# Side-chain changes in an antibody Fv modelled against a bacterial DUF3850 protein

Target, a bacterial DUF3850 domain-containing protein: MNHELKTWPPYYQAIIDGKKRFEIRKNDRCFSIGDVLRLREYDPAKELDPITEKYTGRYCYVRVDYVLSDFLALEEDYVAMSITLIN

Starting Fv, numbered sequentially along each chain: VH: EVQLVESGGGVVQPGGSLRLSCAASGFTFSDYYMHWVRQAPGKGLEWVSVIVDDDNYAYYADSVKGRFSISRDDSKNSLYLQMNSLRTEDTALYYCAKDKFFSFTASGPTDFRFDVWGQGTTVTVSS VL: QSVLTQPPSASGTPGQRVTISCSGSSSNSGDLYVNWYQQLPGTAPKLLIYSNKKRPSGVPDRFSGSKSGTSASLAISGLQSEDEADYYCAAGDDSGLPVFGGGTKLTVL

Predicted starting complex, target first:
């Protein structure tokens, strides 16, 4: 499955730098191992553009390699996912 | 005990500047988003600004953009708001507020929850 | 920009159930989650409800939240005189940045 997610600039930058190799999200998309996430950089500080909205134009693809759910230390309805950059 | 204590409020003329401080204790300050929220006399709550980390990833309400600058010093457990070019409509009680219990939440649009507030510091801008 | 609309006032008598509505005008409320804050006179706001319906520790279960479609509600059952306060809903705008409703002044008669 392919999912498209808004990603704020500091987290986007950390992911493409290879520092942030996980995502924690509400499981509103039923994320699964093998899913591909299109992470689109979305900047709340950007002026709203009628065409691009607040997307900066940067994006990356990551593959979900592992999913942690229903864990006591993780807030209900959230999942933690390991992710690997793909091009 | 988690506490937030604001200071630095006062009376200034339009066009003036003030710097607000918020001293935090009882939690690992660097793990949390920190916000300023204000309330004009007799009015509702208005969100002002958020800072993500001490590398200056910060966002502002349109009403203060370009005039206010939020910052934090994690080594001092302190949050700051530099307010420049003050206007009479900036007159308000200014609260600092602690967001999310975990420092690593979703990378995009997120639940916010202001679970701890200070008592506020009053800013009055009058001619 | 998103706007959260609340009635400016509400009232009830002790023991009754009162509800306060909160509706967005340009936001898809299905994508974002609503918080509720109580502000007693002369005090800082206090988180009452988060994620539409969850209560923090120490908030009585007579306070409940719900969301249906594009609107959210705070319900207070067993109304008490101490509940007289201003109540604010809050949610993220299209960017995820906080927006507060205009507030509802609750009077206990």
């Amino acid at each position: 499955m392919n999912h498209e997610l808004k990603t704020w600039p500091p987290y986007y930058q950390a992911i493409i730098d290879g520092k942030k190799r996980f995502e924690i999200r509400k499981n509103d998309r039923c994320f699964s191992i093998g899913d591909v996430l299109r992470l689109r950089e979305y900047d709340p500080a950007k002026e709203l553009d009628p065409i691009t909205e607040k997307y900066t134009g940067r994006y990356c693809y990551v593959r979900v390699d592992y999913v942690l759910s229903d864990f006591l230390a993780l807030e209900e309805d959230y999942v933690a996912m390991s992710i690997t950059l793909i091009n | 005990e988690v506490q937030l204590v604001e200071s630095g409020g006062g009376v200034v003329q339009p066009g003036g500047s003030l710097r607000l401080s918020c001293a935090a204790s009882g939690f690992t300050f660097s793990d949390y988003y920190m916000h300023w929220v204000r309330q004009a006399p007799g009015k509702g709550l208005e969100w002002v600004s958020v800072i993500v980390d001490d590398d200056n990833y910060a966002y502002y309400a349109d009403s203060v953009k370009g005039r206010f600058s939020i910052s934090r010093d994690d080594s001092k457990n302190s949050l700051y708001l530099q307010m420049n070019s003050l206007r009479t409509e900036d007159t308000a009680l200014y609260y600092c507020a602690k967001d999310k219990f975990f420092s690593f939440t979703a990378s995009g649009p997120t639940d916010f929850r202001f679970d701890v507030w200070g008592q506020g510091t009053t800013v009055t801008v009058s001619s | 920009q998103s706007v959260l609309t609340q009635p400016p006032s509400a009232s009830g008598t002790p023991g009754q159930r009162v509800t306060i509505s909160c509706s967005g005008s340009s936001s898809n409320s299905g994508d974002l989650y609503v918080n509720w804050y109580q502000q007693l006179p002369g005090t800082a706001p206090k988180l009452l409800i988060y994620s539409n319906k969850k209560r923090p520790s120490g908030v009585p279960d007579r306070f409940s939240g719900s969301k249906s479609g594009t609107s959210a509600s705070l319900a207070i059952s067993g109304l008490q005189s101490e509940d007289e306060a201003d109540y604010y809903c809050a949610a993220g705008d299209d960017s995820g940045l906080p927006v507060f409703g205009g507030g509802t002044k609750l009077t206990v008669l």

All structures and effects reported here were computed, and binding was never measured.

## 1. VH Tyr57 and VL Tyr33

Changing VH tyrosine 57 to serine and VL tyrosine 33 to arginine was predicted to be deleterious, so the starting Fv remained the working design. VH Tyr57 in CDR-H2 had rested against target Pro10, and VL Tyr33 in CDR-L1 against target Lys26. The variant could not be placed reliably, leaving its contacts unknown. An arginine beside that lysine may have been repelled.

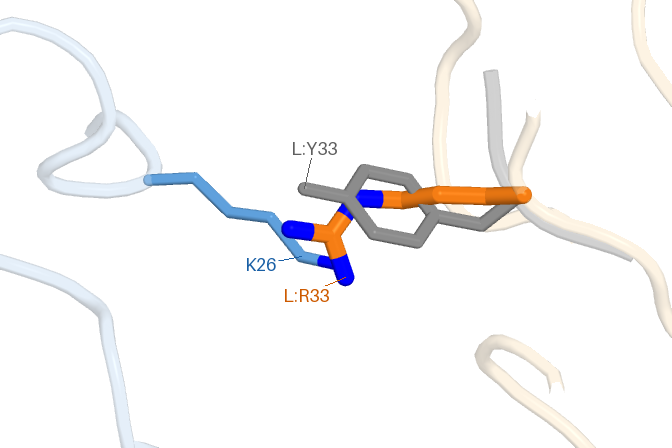
VL tyrosine 33 to arginine near target Lys26, with the variant overlaid on the earlier pose (old side chain gray, new one orange, target residues blue). In every panel, a dashed line is a polar contact in that particular model; some don't hold up in repeat predictions, and the text doesn't count them.

## 2. VH Ser107 and Pro109

VH serine 107 to threonine with VH proline 109 to leucine, both in CDR-H3, ranked worse and was discarded. Ser107 had formed a main-chain hydrogen bond with target Trp8 and also bonded to target Glu23, while Pro109 had grazed Trp8. No dependable pose emerged. Larger side chains may have crowded this stretch or altered its shape.

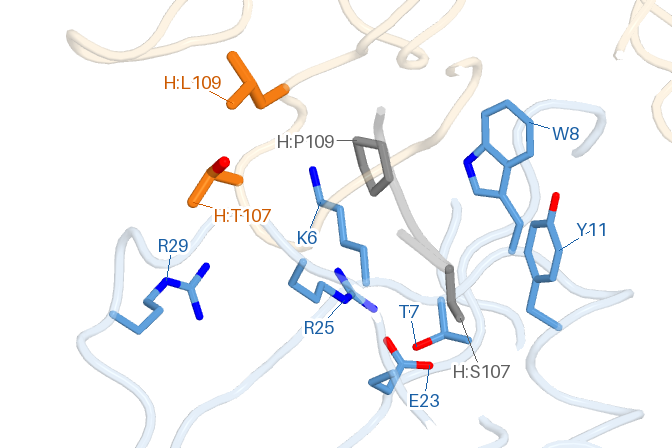
VH serine 107 to threonine and proline 109 to leucine near target Trp8 and Glu23, with the variant overlaid on the earlier pose.

## 3. VH Asp53 and Ala106

Replacing VH aspartate 53 with alanine and VH alanine 106 with phenylalanine was expected to enhance affinity, and this became the working design. Position 53 in CDR-H2 made no lasting contact in either form. In CDR-H3, Ala106 had only brushed target Tyr11 and Arg25, whereas Phe106 lay against target Ile24 and Tyr78. Covering these hydrophobic strand residues plausibly helped, although the two changes were not separated.

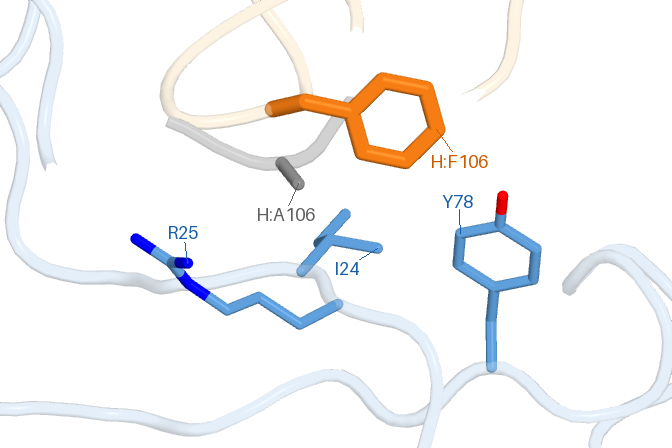
VH alanine 106 to phenylalanine beside target Ile24, Arg25 and Tyr78.

## 4. VH Tyr59 and Arg113

For VH tyrosine 59 to arginine with VH arginine 113 to glutamate, the predicted effect was strongly negative, and neither was kept. Tyr59 in CDR-H2 had covered target Trp8, Pro44 and Ala45, and Arg113 in CDR-H3 had formed a salt bridge with target Glu75. The new pose was too uncertain to interpret. Possible causes were a charge on a largely nonpolar patch and an acid facing another acid.

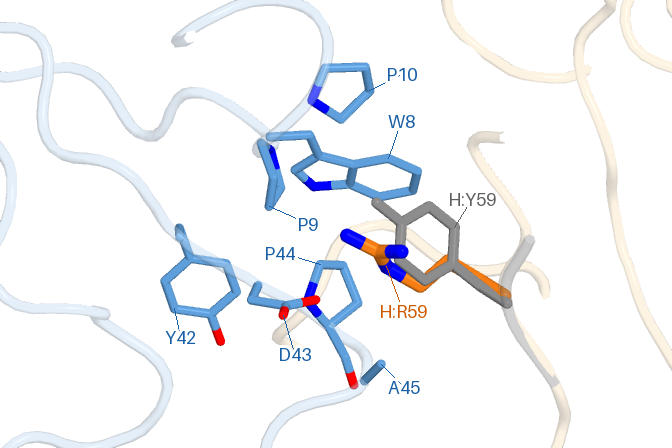
VH tyrosine 59 to arginine near target Trp8, Pro44 and Ala45, with the variant overlaid on the earlier pose.

## 5. VH Gly108

VH glycine 108 to phenylalanine was predicted to be beneficial and was carried forward. The CDR-H3 glycine had made only glancing contact with target Trp8 and Tyr11. The new ring settled against target Lys6 and Trp8, probably filling vacant space between an indole ring and the aliphatic stem of a lysine. The gain was attributable to this change alone.

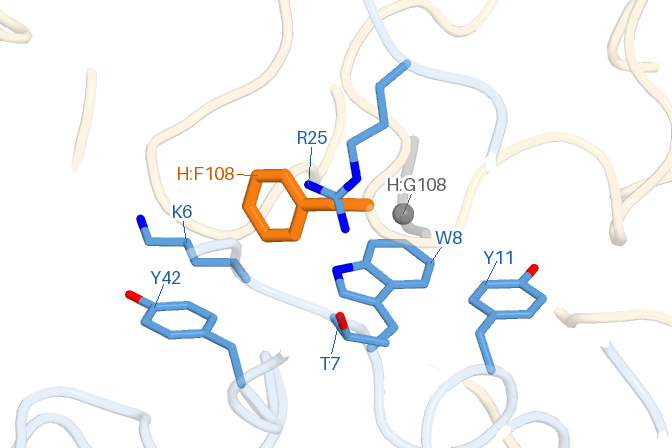
VH glycine 108 to phenylalanine beside target Lys6, Trp8 and Tyr42.

## 6. VH Asp55, VH Thr105 and VL Ser95

A variant combining VH aspartate 55 to glycine, VH threonine 105 to serine and VL serine 95 to arginine ranked much worse and was dropped. Gly55 lost a marginal contact with target Pro10, while Ser105 gained packing and a main-chain hydrogen bond with target Ile24. In CDR-L3, Arg95 kept the serine's contacts with target Trp8 and Pro44 but also reached target Lys54. Repulsion there may have contributed, though the contacts did not explain the size of the loss.

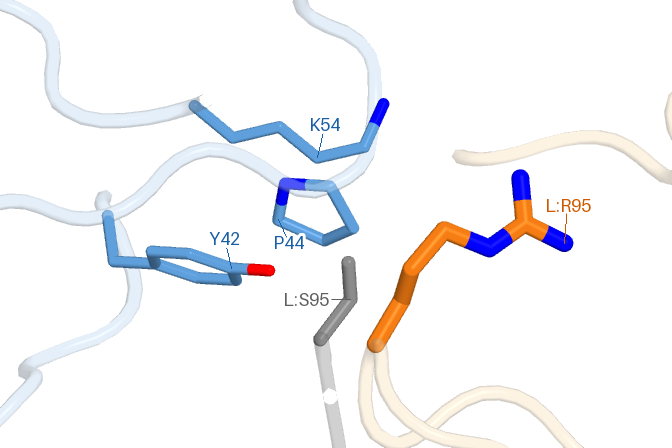
VL serine 95 to arginine beside target Tyr42, Pro44 and Lys54.

## 7. VL Ser95

VL serine 95 to aspartate was predicted to be neutral, and the working design stayed as it was. Asp95 preserved the contacts with target Trp8 and Pro44, hydrogen-bonded to target Tyr42 and formed a salt bridge with target Lys54. The cost of stripping water from the charged groups may have offset these additions.

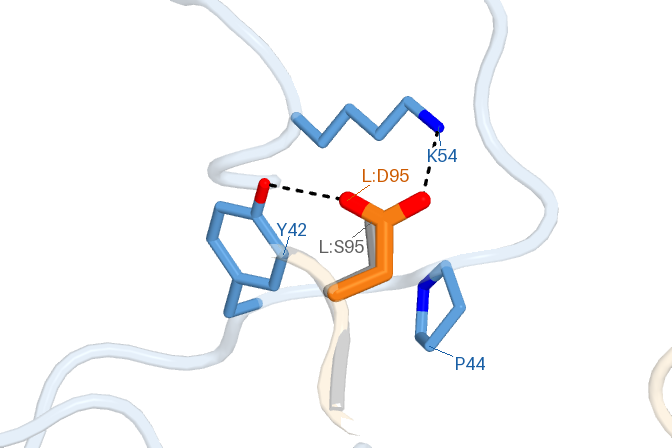
VL serine 95 to aspartate beside target Tyr42, Pro44 and Lys54.

## 8. VH Thr105 and VL Gly92

VH threonine 105 to leucine with VL glycine 92 to leucine ranked better, and both entered the working design. Thr105 had skimmed target Lys20, Phe22 and Ile24; Leu105 sat against Ile24, a natural aliphatic partner. VL position 92 in CDR-L3 had no persistent target contact, so any effect was presumably indirect. Elsewhere, VH Tyr33 gained contact with target Trp8, and VL Lys54 lost its salt bridge to target Glu75.

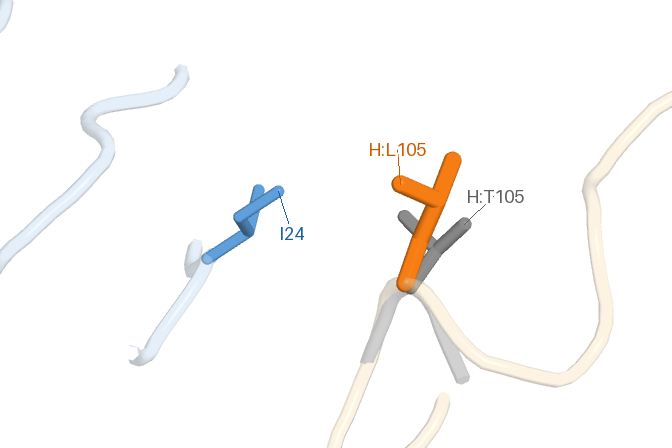
VH threonine 105 to leucine beside target Ile24.

## 9. VH Phe106, VL Tyr33 and VL Ser95

Together, VH phenylalanine 106 to isoleucine, VL tyrosine 33 to tryptophan and VL serine 95 to proline were expected to reduce affinity and were not retained. Ile106 still touched target Tyr78 but no longer spanned to Ile24. VL Trp33 kept the contact with target Lys26, and Pro95 added target Tyr42 and Lys54, but neighboring VL Asp94 lost its backbone hydrogen bond to target Lys6. Either the shorter reach at 106 or a perturbed CDR-L3 could have been responsible.

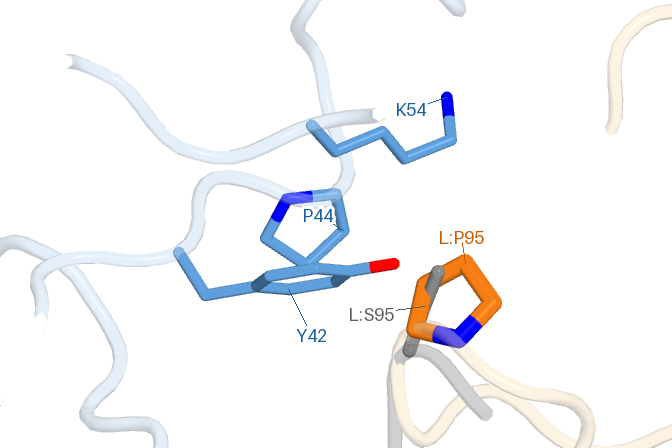
VL serine 95 to proline beside target Tyr42, Pro44 and Lys54.

## 10. VL Gly30

VL glycine 30 to arginine ranked about level with the working design and was not adopted. Neither residue at this CDR-L1 position engaged the target consistently, so the added charge apparently found no stable partner.

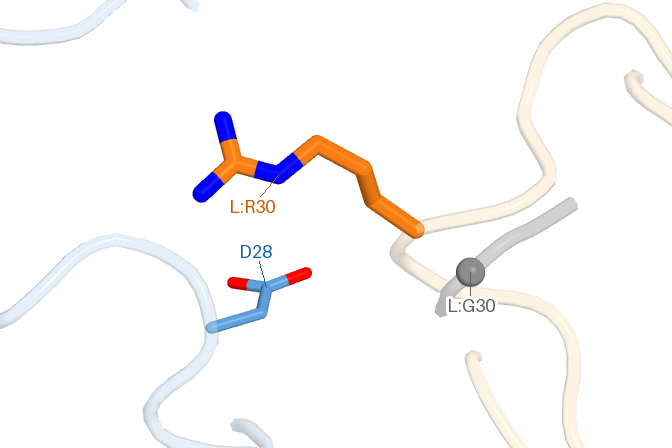
VL glycine 30 to arginine, shown with target Asp28.

## 11. VH Phe104, VL Ser95 and VL Gly96

The combination of VH phenylalanine 104 to valine, VL serine 95 to glycine and VL glycine 96 to valine was predicted to be strongly deleterious and was set aside. Backbone hydrogen bonds were lost from VH position 104 to target Lys20, from VL position 95 to target Trp8, and from VL Asp94 to target Lys6. Val96 gained contact with target Tyr42 and Pro44, but this apparently did not compensate for disturbing both CDR3 loops.

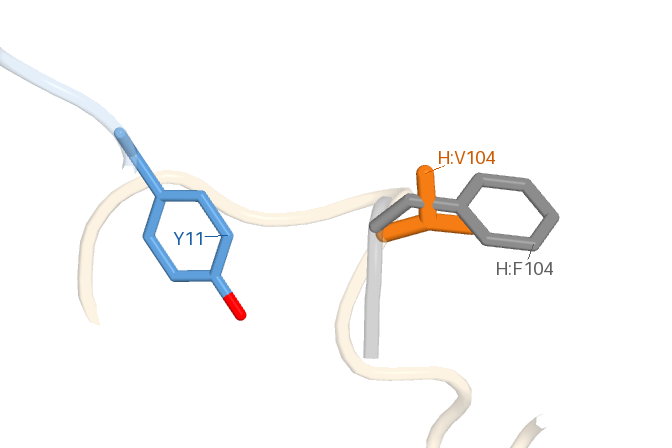
VH phenylalanine 104 to valine near target Tyr11.

## 12. VH Thr110, VH Asp111 and VL Ser95

The predicted effect of VH threonine 110 to isoleucine, VH aspartate 111 to glutamate and VL serine 95 to aspartate was positive, and all were carried forward. Thr110 had lightly touched target Lys26 and Tyr78; Ile110 lay across both, as well as Ile24 and Arg25. The longer Glu111 turned a marginal contact with Tyr78 into a hydrogen bond. VL Asp95 again bonded to target Tyr42 and Lys54. Since it had been neutral alone in an earlier background, the CDR-H3 pair was the likelier source of the gain.

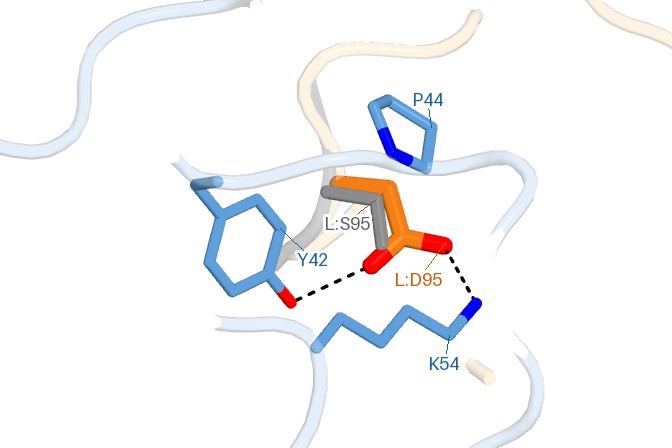
VL serine 95 to aspartate beside target Tyr42, Pro44 and Lys54.

## 13. VH Tyr33, Tyr57 and Phe108

With VH tyrosine 33 to glycine, tyrosine 57 to phenylalanine and phenylalanine 108 to lysine, the design ranked far worse and was abandoned. Gly33 in CDR-H1 lost the hydrogen bond to target Tyr11, and Phe57 kept target Pro10 but not Pro9. Lys108 stayed against target Lys6 and Trp8 but gave up Tyr42. Exchanging a ring for a positive charge beside a lysine was probably costly, although its share was not isolated.

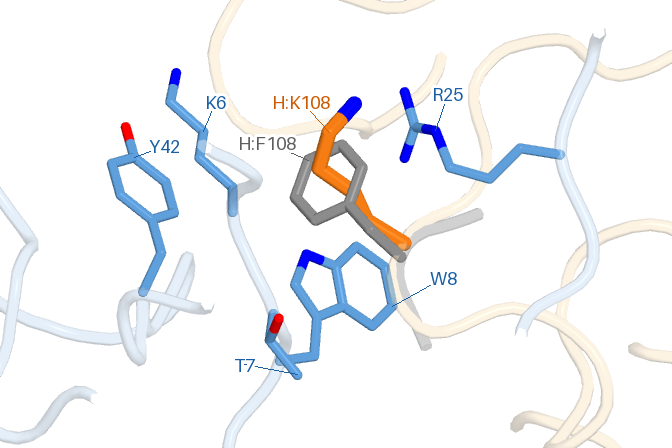
VH phenylalanine 108 to lysine beside target Lys6, Trp8 and Tyr42.

## 14. VH Tyr57 and VL Asp31

VH tyrosine 57 to aspartate with VL aspartate 31 to glycine was expected to leave affinity essentially unchanged, so the working design stood. Asp57 retained target Pro10 and lost Pro9. VL Gly31 gave up a backbone hydrogen bond to target Lys26 but removed a negative charge near target Asp28. These effects may have cancelled, and a ring at 57 did not appear essential.

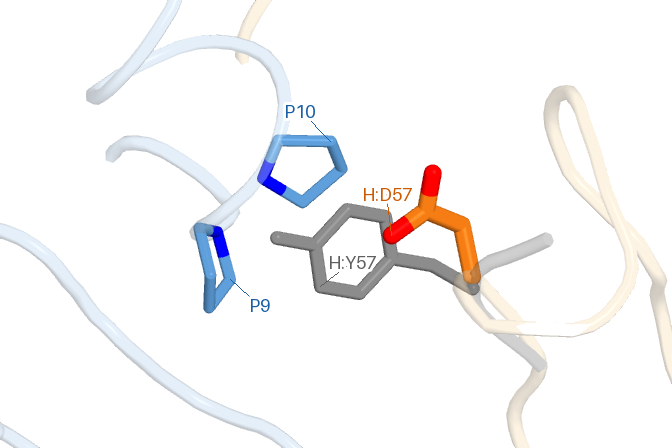
VH tyrosine 57 to aspartate beside target Pro9 and Pro10.

## 15. VH Phe108 and Pro109

Changing VH phenylalanine 108 to serine and VH proline 109 to aspartate had a large negative predicted effect, and the variant was rejected. Phe108 had contacted target Lys6, Trp8 and Tyr42, whereas Ser108 merely grazed Lys6 and Arg25. Asp109 left Trp8 and lay near the similarly charged target Asp28. VH Ile110 also lost target Ile24 and Arg25, suggesting that the loop had become unseated.

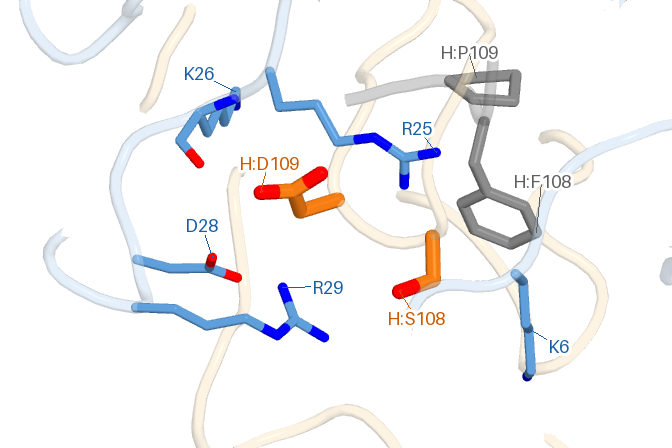
VH phenylalanine 108 to serine and proline 109 to aspartate near target Lys6, Arg25 and Asp28, with the old binder overlaid on the new pose.

## 16. VH Leu105, VH Ile110 and VL Asp95

Reverting VH leucine 105 to threonine, VH isoleucine 110 to threonine and VL aspartate 95 to serine was expected to reduce affinity, and the reversions were not kept. Thr105 still touched target Ile24, but Thr110 retained only faint contact with target Lys26 and Tyr78. Ser95 lost the bonds to target Tyr42 and Lys54. The result supported the replaced residues as a group without singling one out.

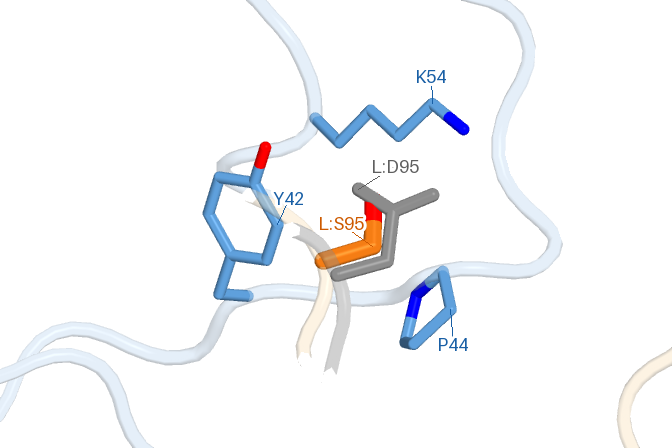
VL aspartate 95 to serine beside target Tyr42, Pro44 and Lys54.

## 17. VH Phe29, Asp55 and Tyr59

VH phenylalanine 29 to valine, aspartate 55 to glutamate and tyrosine 59 to threonine were jointly predicted to be beneficial and gave the new working design. Position 29 in CDR-H1 had no stable target contact before or after. Asp55 had just reached target Pro10, while Glu55 rested against both Pro10 and Gln13 on the helix. Thr59 kept target Ala45 but released Trp8 and Pro44. VH Tyr57 now met Trp8 and hydrogen-bonded to target Asp43, perhaps using the space vacated at 59.

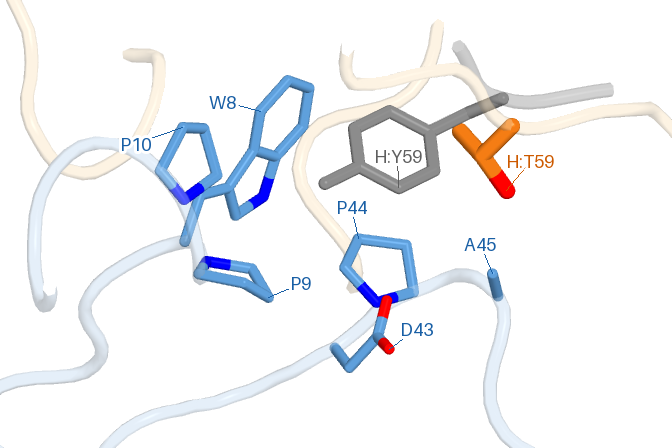
VH tyrosine 59 to threonine near target Trp8, Asp43, Pro44 and Ala45.

## 18. VH Pro109

VH proline 109 to phenylalanine was predicted to be strongly deleterious and was not adopted. Both residues lay against target Trp8. VH Thr59 lost target Ala45, and VL Asp31 came near target Asp28, but these shifts hardly explained so large an effect. The proline may have held CDR-H3 in shape, consistent with the poorer ranking of the variants carrying leucine or aspartate there.

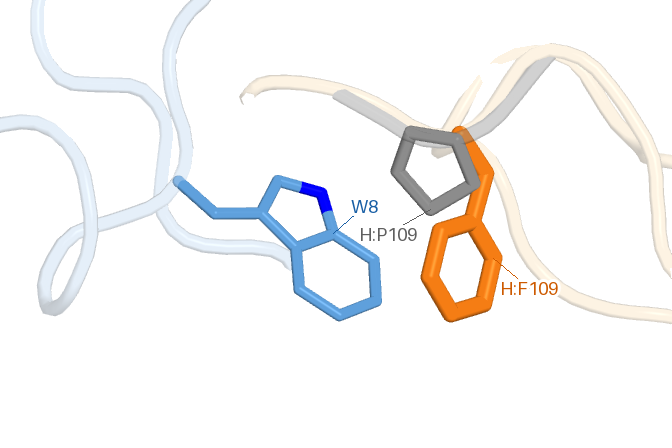
VH proline 109 to phenylalanine beside target Trp8.

## Resulting design and preferences of the target

Variant 17 was the best overall, ranking far better than the starting Fv with a confidently modelled interface. It carried VH Val29, Ala53, Glu55, Thr59, Leu105, Phe106, Phe108, Ile110 and Glu111, with VL Leu92 and Asp95.

Final sequence: VH: EVQLVESGGGVVQPGGSLRLSCAASGFTVSDYYMHWVRQAPGKGLEWVSVIVADENYATYADSVKGRFSISRDDSKNSLYLQMNSLRTEDTALYYCAKDKFFSFLFSFPIEFRFDVWGQGTTVTVSS VL: QSVLTQPPSASGTPGQRVTISCSGSSSNSGDLYVNWYQQLPGTAPKLLIYSNKKRPSGVPDRFSGSKSGTSASLAISGLQSEDEADYYCAALDDDGLPVFGGGTKLTVL

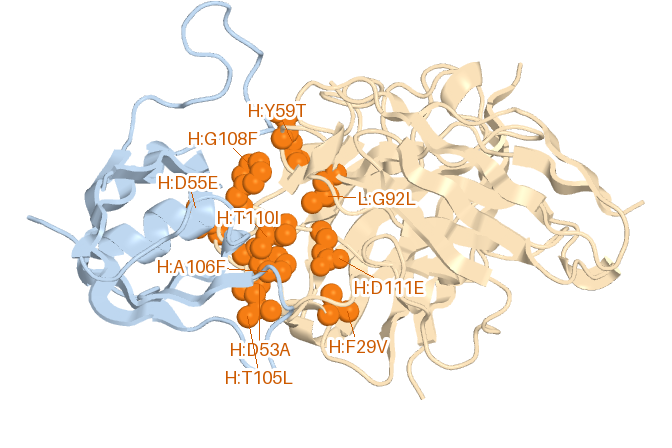
The final complex, with the target in pale blue, the binder in pale orange and side chains that differ from the start as orange spheres.

The predictions favored a hydrophobic CDR-H3 spread over two patches. At target Lys6, Trp8 and Tyr42, single changes supported phenylalanine at VH 108 and proline at VH 109. At target Ile24 and Tyr78, combined changes favored an aromatic residue at VH 106 and aliphatic residues at VH 105 and 110.

Around this core, the preferred model kept hydrogen bonds from VH Ser107 to target Trp8 and Glu23, VH Glu111 to target Tyr78, and the CDR-L3 backbone to target Lys6 and Trp8. Basic VH Arg113 and VL Lys54 faced target Glu75. Acidic VL Asp95 faced target Lys54, although it was neutral when introduced alone. CDR-H2 covered the helix at target Pro10 and accommodated the small threonine at VH 59.

The predictions disfavored replacing VH Pro109, as well as combinations that removed the ring at VH 106 or 108, broke backbone hydrogen bonds, or introduced like charges near target Lys6, Asp28, Lys54 or Glu75.